The target is a polymerase beta nucleotidyltransferase domain-containing protein from Thermoprotei.

Target sequence: MKLTDVLDKLKAFNWSGYDLYFAVLFGSLAKKGEGNDIDIAVEFKKKMKLEDYTRLWIDLTDYLNTEKVDLTVINERTDCYLIHEVFSNSIILYMEDWWRVHRRAAICEDFLIDARKLDLVENAARALMRKWQS

Starting minibinder sequence: HFSEEELEEIRRRPYATRMRSLAHLYEMGYSPEELLPVARAMIRNRPLEPPPPFTAEALERYLRLALAVQAQ

The two are predicted to dock like this:
Amino acid sequence: MKLTDVLDKLKAFNWSGYDLYFAVLFGSLAKKGEGNDIDIAVEFKKKMKLEDYTRLWIDLTDYLNTEKVDLTVINERTDCYLIHEVFSNSIILYMEDWWRVHRRAAICEDFLIDARKLDLVENAARALMRKWQS
Amino acid sequence: HFSEEELEEIRRRPYATRMRSLAHLYEMGYSPEELLPVARAMIRNRPLEPPPPFTAEALERYLRLALAVQAQ
Repeated sequence: MKLTDVLDKLKAFNWSGYDLYFAVLFGSLAKKGEGNDIDIAVEFKKKMKLEDYTRLWIDLTDYLNTEKVDLTVINERTDCYLIHEVFSNSIILYMEDWWRVHRRAAICEDFLIDARKLDLVENAARALMRKWQS
Repeated sequence: HFSEEELEEIRRRPYATRMRSLAHLYEMGYSPEELLPVARAMIRNRPLEPPPPFTAEALERYLRLALAVQAQ
């Protein structure tokens, strides 16, 4: 499926009925303009009940007339690798609070920069050890 | 422990997208027992062939397979 086939329909969906801080499109459709799945990430304003998740999924799949909806839930405990994946090439479908989204993404970028630095140090140390053993 | 044949079966299934959604919930800490009604609702709304597992134990196996595929 192509982004141009679904984006306007996704933006026209009645997101306000689901008690969300935001909904974003991510994954291949958002990044490359085409893909096999519709990857959507949302954050519920209150502690999510599985009934709320299920209702949203059913309503999206009925609205889009496809089962190929991957519905990802974000909360305060979501790891930064997932936050980065969701927000690095995303399209905003619905948003009530821009600062909440921006702050979350900014904190995770700082964490990921530090993690990448540590990985580079470990790889360099490992390469040095191999050289000394030869 | 999962065989390469089991991993390929999950990749080929038409409901792989739904399994990824449920696997995400499983990683968040929801039990297979809690997720089984969600899976059944997804199936009733958009039927699948072949039908997915109908027990919590079978669902958990499928969720672990889905996560293993995602980790590659």

All structures and outcomes described here are model predictions, and none comes from an experiment.

## Round 1: T17→S

Basically, T17→S in the binder's helix 2 leaves predicted binding about where it was. Serine keeps the hydrogen bond to target D37 and the contact with K68, but gives up threonine's packing against D37, V69 and D70. This suggests that the extra methyl group contributes little. The starting design remains the current lead.

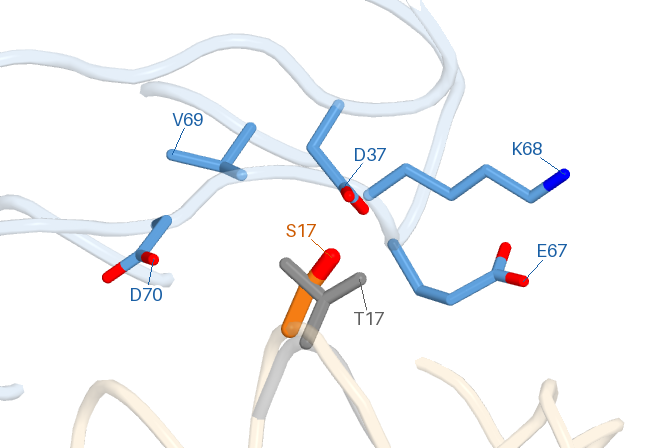
T17→S, with the old side chain in gray, the new one in orange, and target D37, E67, K68, V69 and D70 in blue. Throughout, dashed lines are the polar contacts of just the one model drawn; the text goes by what most predictions agree on, which may be fewer bonds.

## Round 2: R20→K and H24→Q

Predicted affinity after R20→K and H24→Q, both in helix 2, stands above that of the current lead. Lysine keeps arginine's salt bridges to target D37 and D70 and also reaches D39 in the same acidic cluster. Glutamine preserves the hydrogen bond to the backbone of target V73 and still rests against T72. Nearby, binder S21 switches a hydrogen bond from target D70 to Y53, and binder L25 trades target L50 for V73. This round cannot divide the credit, and both substitutions are carried forward.

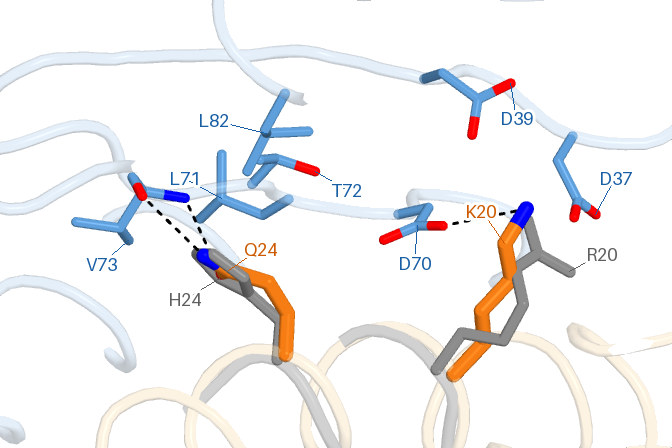
R20→K and H24→Q beside target D37, D39, D70, T72 and V73.

## Round 3: L25→K and R46→E

What is modeled here is L25→K with R46→E, and the pair appears to impair binding severely. In the lead, binder L25 lies against target Y53 and V73, while the binder's loop residue R46 runs alongside target E67. The variant cannot be placed reliably. A charge on the hydrophobic patch or an acid beside an acid could each be responsible.

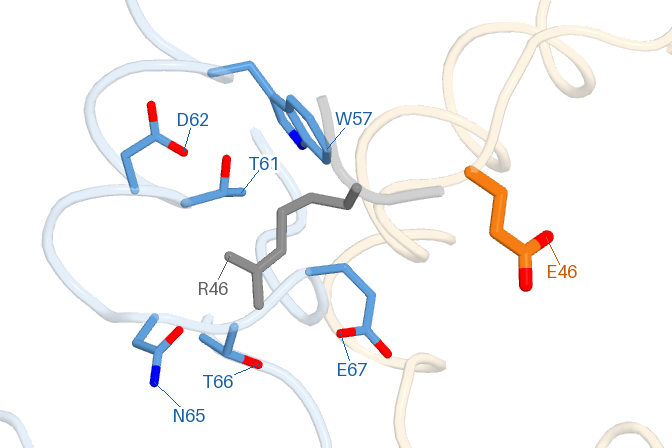
R46→E, overlaid on the lead's pose, near target W57, T61, D62 and E67.

## Round 4: S21→Y

Now, when it comes to S21→Y, predicted binding gets much worse. This small helix 2 residue hydrogen bonds to target Y53 and the backbone of L71 while tucking against D70. With tyrosine, no dependable complex emerges, probably because the ring has no room in such a close fit.

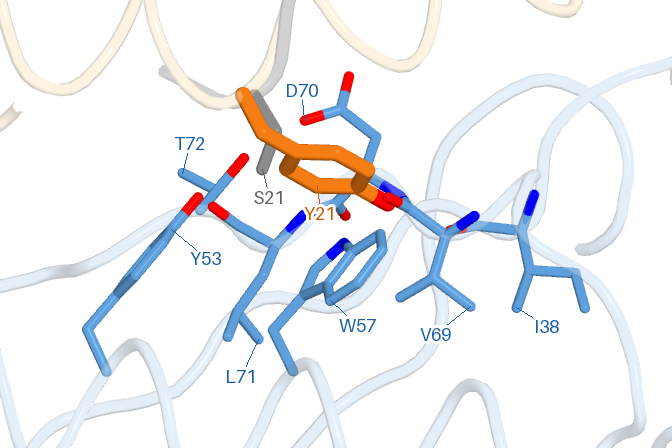
S21→Y, overlaid on the lead's pose, among target Y53, W57, D70 and L71.

## Round 5: R46→K

Consider R46→K. Relative to the current lead, predicted affinity is essentially unchanged. Lysine still touches target T61 and E67, loses W57, N65 and T66, and forms a salt bridge with D62. The new charge pair may offset the lost packing. The lead keeps its arginine.

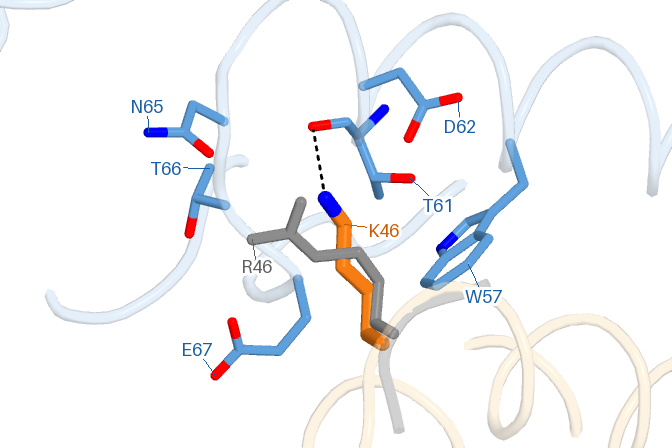
R46→K with target W57, T61, D62, N65, T66 and E67.

## Round 6: R18→E, M28→R and E34→Q

Basically, combining R18→E, M28→R and E34→Q pushes predicted binding sharply downward. In the lead, binder R18 meets target W57 and E67, binder M28 covers target V73, and binder E34 only grazes target L50. The variant's placement is uncertain. Repulsion from target E67 or a charge against V73 is plausible, but no substitution can be singled out.

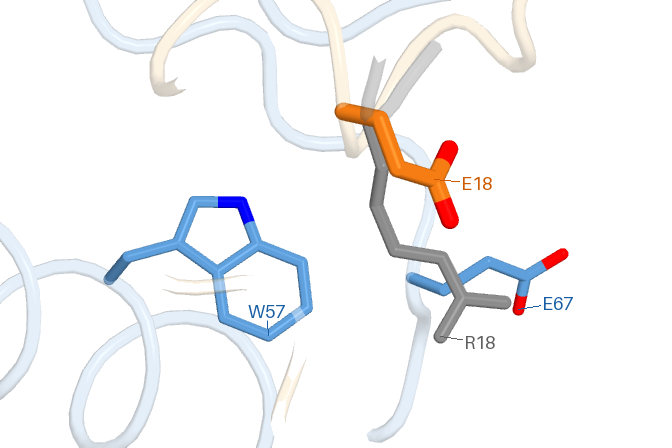
R18→E, overlaid on the lead's pose, beside target W57 and E67.

## Round 7: R18→K, S21→E and L25→F

Computed affinity after R18→K, S21→E and L25→F stands far below that of the current lead. All three lie on the binding face of helix 2, and no trustworthy arrangement is found. Glutamate would put a larger, acidic side chain beside target D70, and phenylalanine might crowd target Y53 and V73. The result fits the tight space inferred at binder position 21 without proving it.

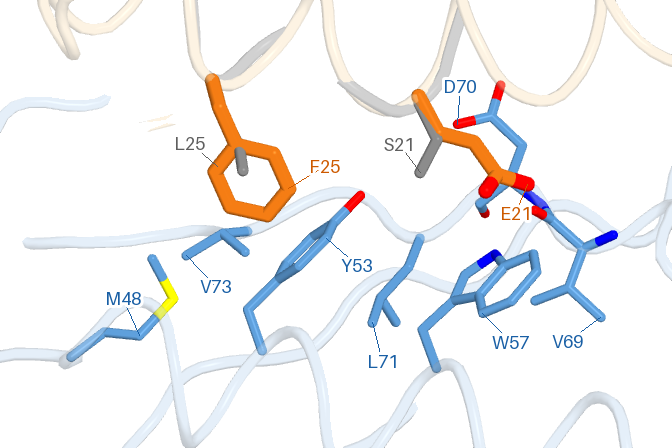
S21→E and L25→F, overlaid on the lead's pose, near target Y53, D70, L71 and V73.

## Round 8: L25→D, Y30→E and R46→M

The modeled change is L25→D with Y30→E and R46→M, and it appears to weaken binding greatly. Binder L25 and the loop residue Y30 normally cover a largely hydrophobic surface formed by target M48, L50, Y53 and V73. Carboxylates are costly to bury there, and methionine also removes a positive charge near target E67. Without a reliable structure, these reasons remain inferences.

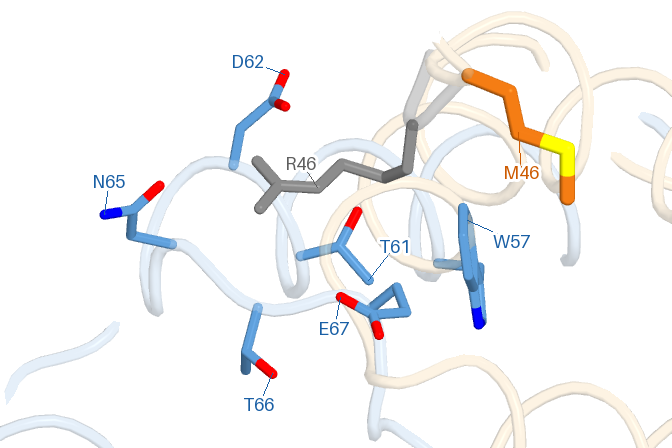
R46→M, overlaid on the lead's pose, near target W57, T61 and E67.

## Round 9: L48→I, P53→D and Q70→R

When it comes to the binder substitutions L48→I, P53→D and Q70→R, predicted binding gets better. The first two sit in a loop and the third in helix 4, and none touches the target consistently before or after. Elsewhere, binder R46 gains a salt bridge to target E67 and stops packing against N65, while binder S21 loses its backbone hydrogen bond to target Y53. These shifts do not clearly explain the gain. All three substitutions join the current lead.

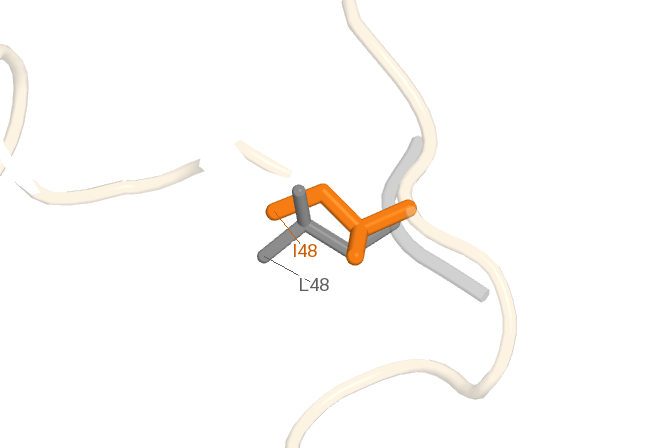
L48→I in the binder, with no target residue close enough to be drawn.

## Round 10: R18→M, K20→R and N45→H

Consider R18→M, K20→R and N45→H together. Expected affinity is neither clearly raised nor lowered. Methionine lets go of target W57 and E67, while arginine maintains the salt bridges to the acidic cluster. In helix 3, histidine keeps the contact with target I58 and the hydrogen bond to D62, but not the bond to T61. Small gains and losses may cancel, and the lead is unchanged.

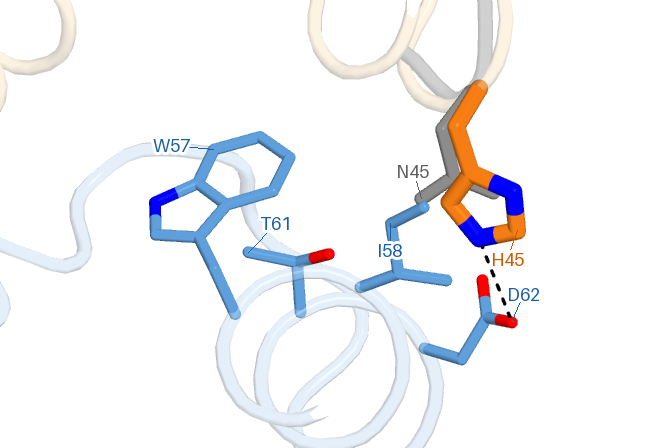
N45→H with target W57, I58, T61 and D62.

## Round 11: P14→N, K20→T and R46→Y

Basically, the set P14→N, K20→T and R46→Y pushes predicted binding downward. Threonine forfeits the salt bridges to target D37, D39 and D70, and binder T17 also loses its hold on target D37 and K68. Tyrosine stays engaged, hydrogen bonding to the backbone of target T61 and T66, and binder P14 has little contact to lose. The missing charge at position 20 is a likely cause, though it is not tested alone.

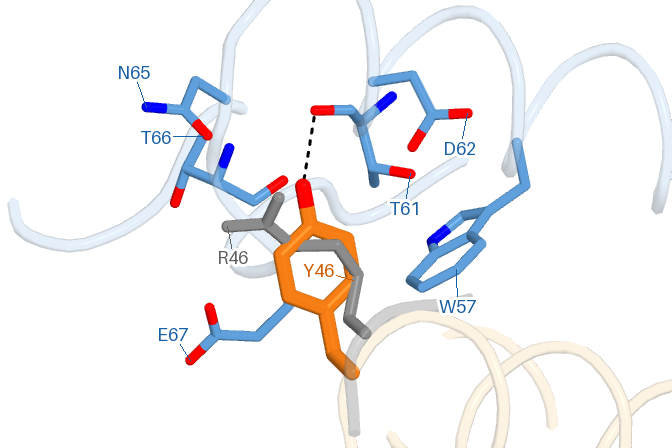
R46→Y near target T61, T66 and E67.

## Round 12: E34→D

Predicted affinity after E34→D stands far below that of the current lead. Either acid merely brushes target L50, and binder S21 exchanges packing against target D70 for a hydrogen bond. The contacts do not explain so large a drop. Aspartate is a poorer helix former than glutamate, so it may unsettle the binder's helix 3.

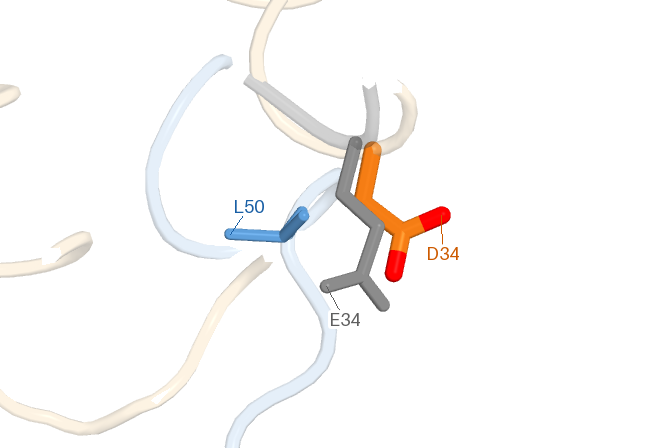
E34→D beside target L50.

## Round 13: Y30→Q and M42→Q

What is modeled in this case is Y30→Q with M42→Q, and it appears to impair binding heavily. In the lead, binder Y30 rests on target M48 and L50, and binder M42 extends from helix 3 onto target Y53 and W57. The variant finds no convincing binding position, perhaps because polar amides are poor partners for these nonpolar and aromatic side chains.

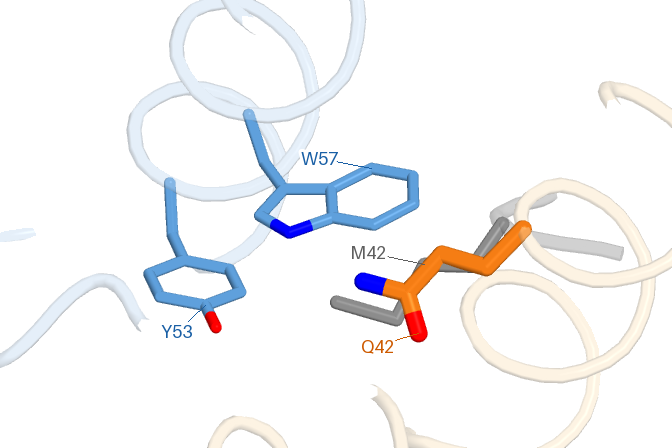
M42→Q with target Y53 and W57.

## Round 14: R18→Y and N45→V

Now, with R18→Y and N45→V, computed binding gets much worse. Tyrosine retains the contacts with target W57 and E67. Valine touches target W57 in place of I58 and cannot make asparagine's hydrogen bonds to T61 and D62. Binder K20 also loses its salt bridge to target D37, and binder S21 its hydrogen bond to target Y53. The loss of polar contacts may explain the drop, but either substitution could contribute.

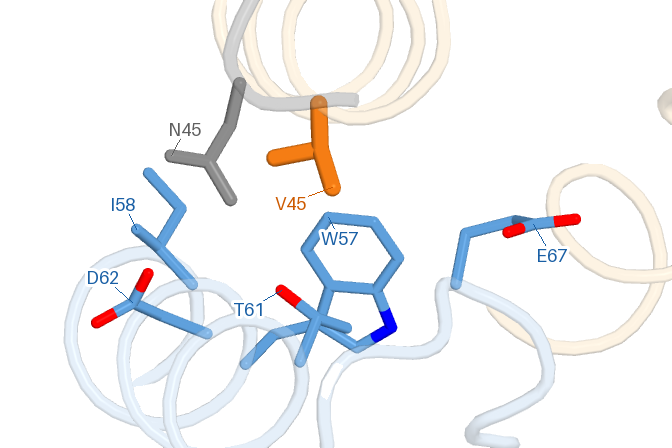
N45→V among target W57, I58, T61 and D62.

## Round 15: K20→R

Consider K20→R alone. Relative to the current lead, predicted affinity is about the same. Arginine pairs with target D37 and D70 but not D39, so either basic side chain seems to serve. That points to H24→Q as the likelier source of the gain in round 2, although the surrounding sequence now differs. Lysine stays.

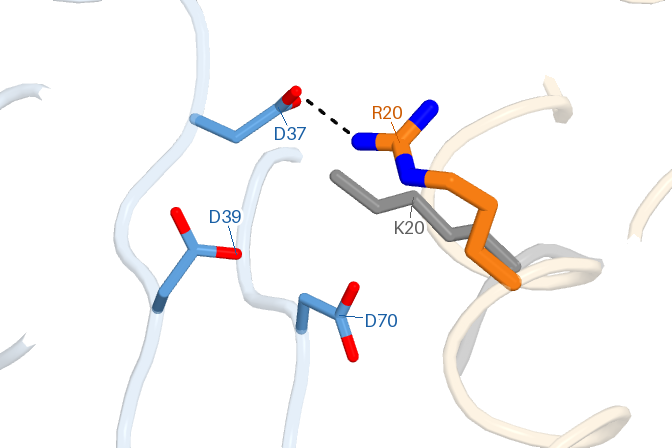
K20→R facing target D37, D39 and D70.

## Round 16: T17→Y and M42→P

Basically, T17→Y with M42→P drives modeled binding steeply downward. Tyrosine still touches target D37 and K68 but lacks threonine's hydrogen bond. Proline abandons target Y53 and W57 and, having no backbone amide hydrogen, may distort helix 3. New contacts from binder I43 and R44 to target E67 and D59, respectively, apparently do not compensate.

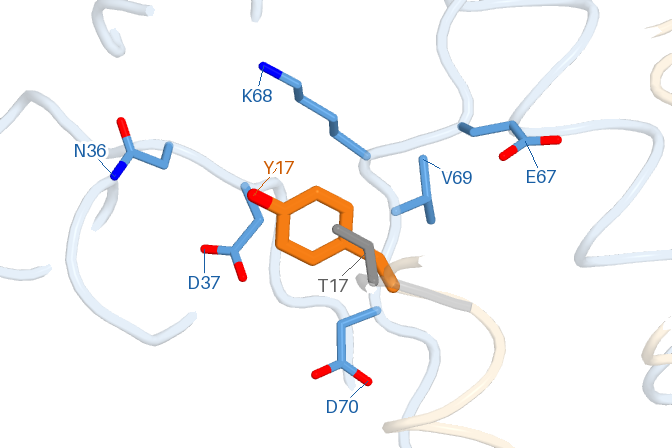
T17→Y near target D37, K68, V69 and D70.

## Round 17: Y30→M, V38→N and N45→Y

Expected affinity after Y30→M, V38→N and N45→Y stands far below that of the current lead. No reliable complex is available to inspect. Asparagine puts a polar group where binder V38 meets target L50 and Y53, methionine removes the ring lying on target M48 and L50, and tyrosine adds bulk near target T61 and D62. Any of these could matter.

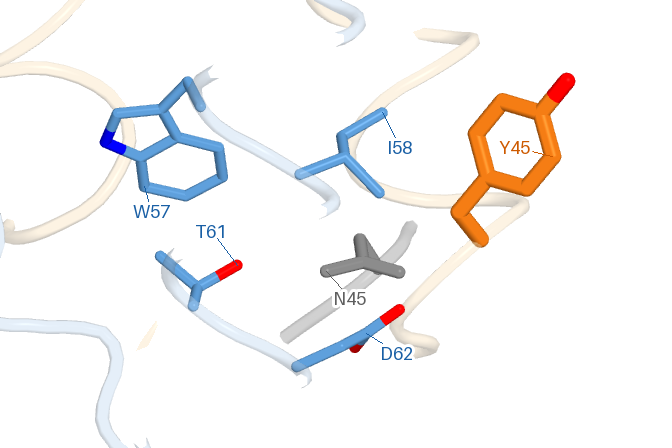
N45→Y with target W57, I58, T61 and D62.

## Round 18: R18→I

The substitution modeled here is R18→I, and it appears to enhance binding. Isoleucine keeps the contact with target W57 and leaves E67, which binder I48 now touches. Binder R46 shifts its packing from target T61 to N65, and binder N45 loses its hydrogen bond to target T61. A compact, branched side chain may fit the tryptophan particularly well. Hydrophobicity alone is a less convincing reason, since methionine loses that contact in round 10. R18→I is carried forward.

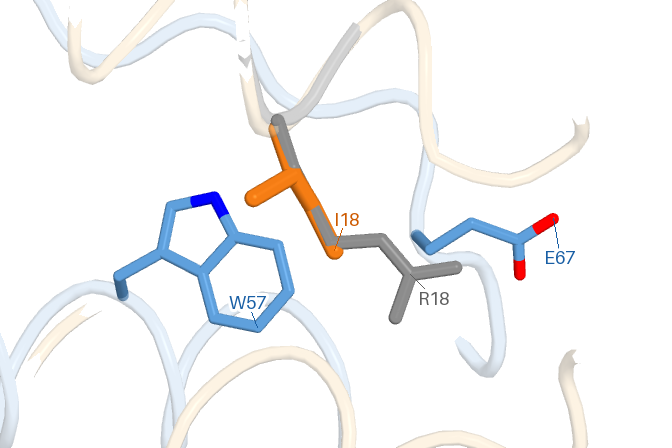
R18→I beside target W57 and E67.

## Round 19: A41→W

Now, when it comes to A41→W, predicted binding gets far worse. This helix 3 alanine makes only glancing contact with target T54 and I58, and the tryptophan variant cannot be positioned with confidence. The gap is probably too narrow for an indole ring, so light contact need not mean spare room.

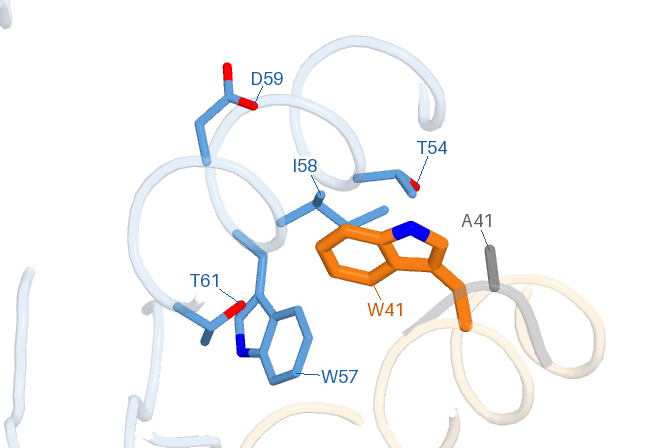
A41→W, overlaid on the lead's pose, near target T54, W57 and I58.

## What the predictions favor

The best design overall is the lead from round 18, whose predicted binding ranks far above that of the start. It carries R18→I, R20→K, H24→Q, L48→I, P53→D and Q70→R.

Final sequence: HFSEEELEEIRRRPYATIMKSLAQLYEMGYSPEELLPVARAMIRNRPIEPPPDFTAEALERYLRLALAVRAQ

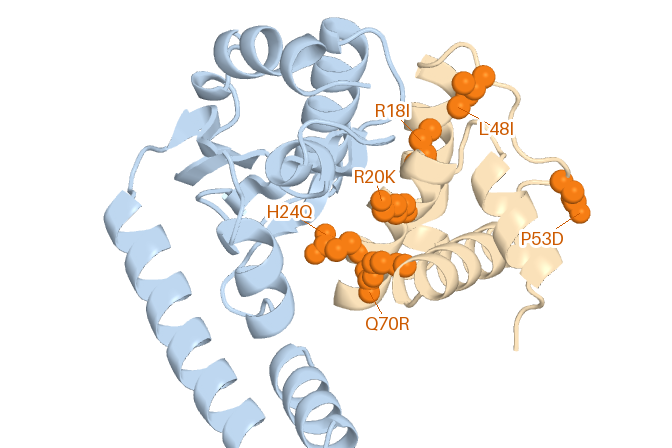
The whole final complex, with the target in pale blue, the binder in pale orange, and side chains that differ from the start as orange spheres.

Along the binder's helix 2, the predictions favor a small hydroxyl side chain at 17 and lysine or arginine at 20, facing the target's acidic cluster of D37, D39 and D70. Serine at 21 and glutamine at 24 hydrogen bond to the target's strand backbone at L71 and V73.

Beside these polar contacts, they favor hydrophobic cover for target M48, L50, Y53, W57 and V73, supplied by binder I18, L22, L25, M28, Y30, L35, V38 and M42. Of these, only I18 is supported by a substitution made alone. Near target T61, D62 and E67, the better-ranked binders offer a hydrogen-bonding asparagine or histidine at 45 and a basic residue at 46.

The predictions argue against bulky rings at binder positions 21 and 41 and against aspartate at 34. On the weaker evidence of combined substitutions, they also disfavor removing the charge at 20, putting proline at 42, and placing charged or amide side chains at 25, 28, 30, 38 or 42.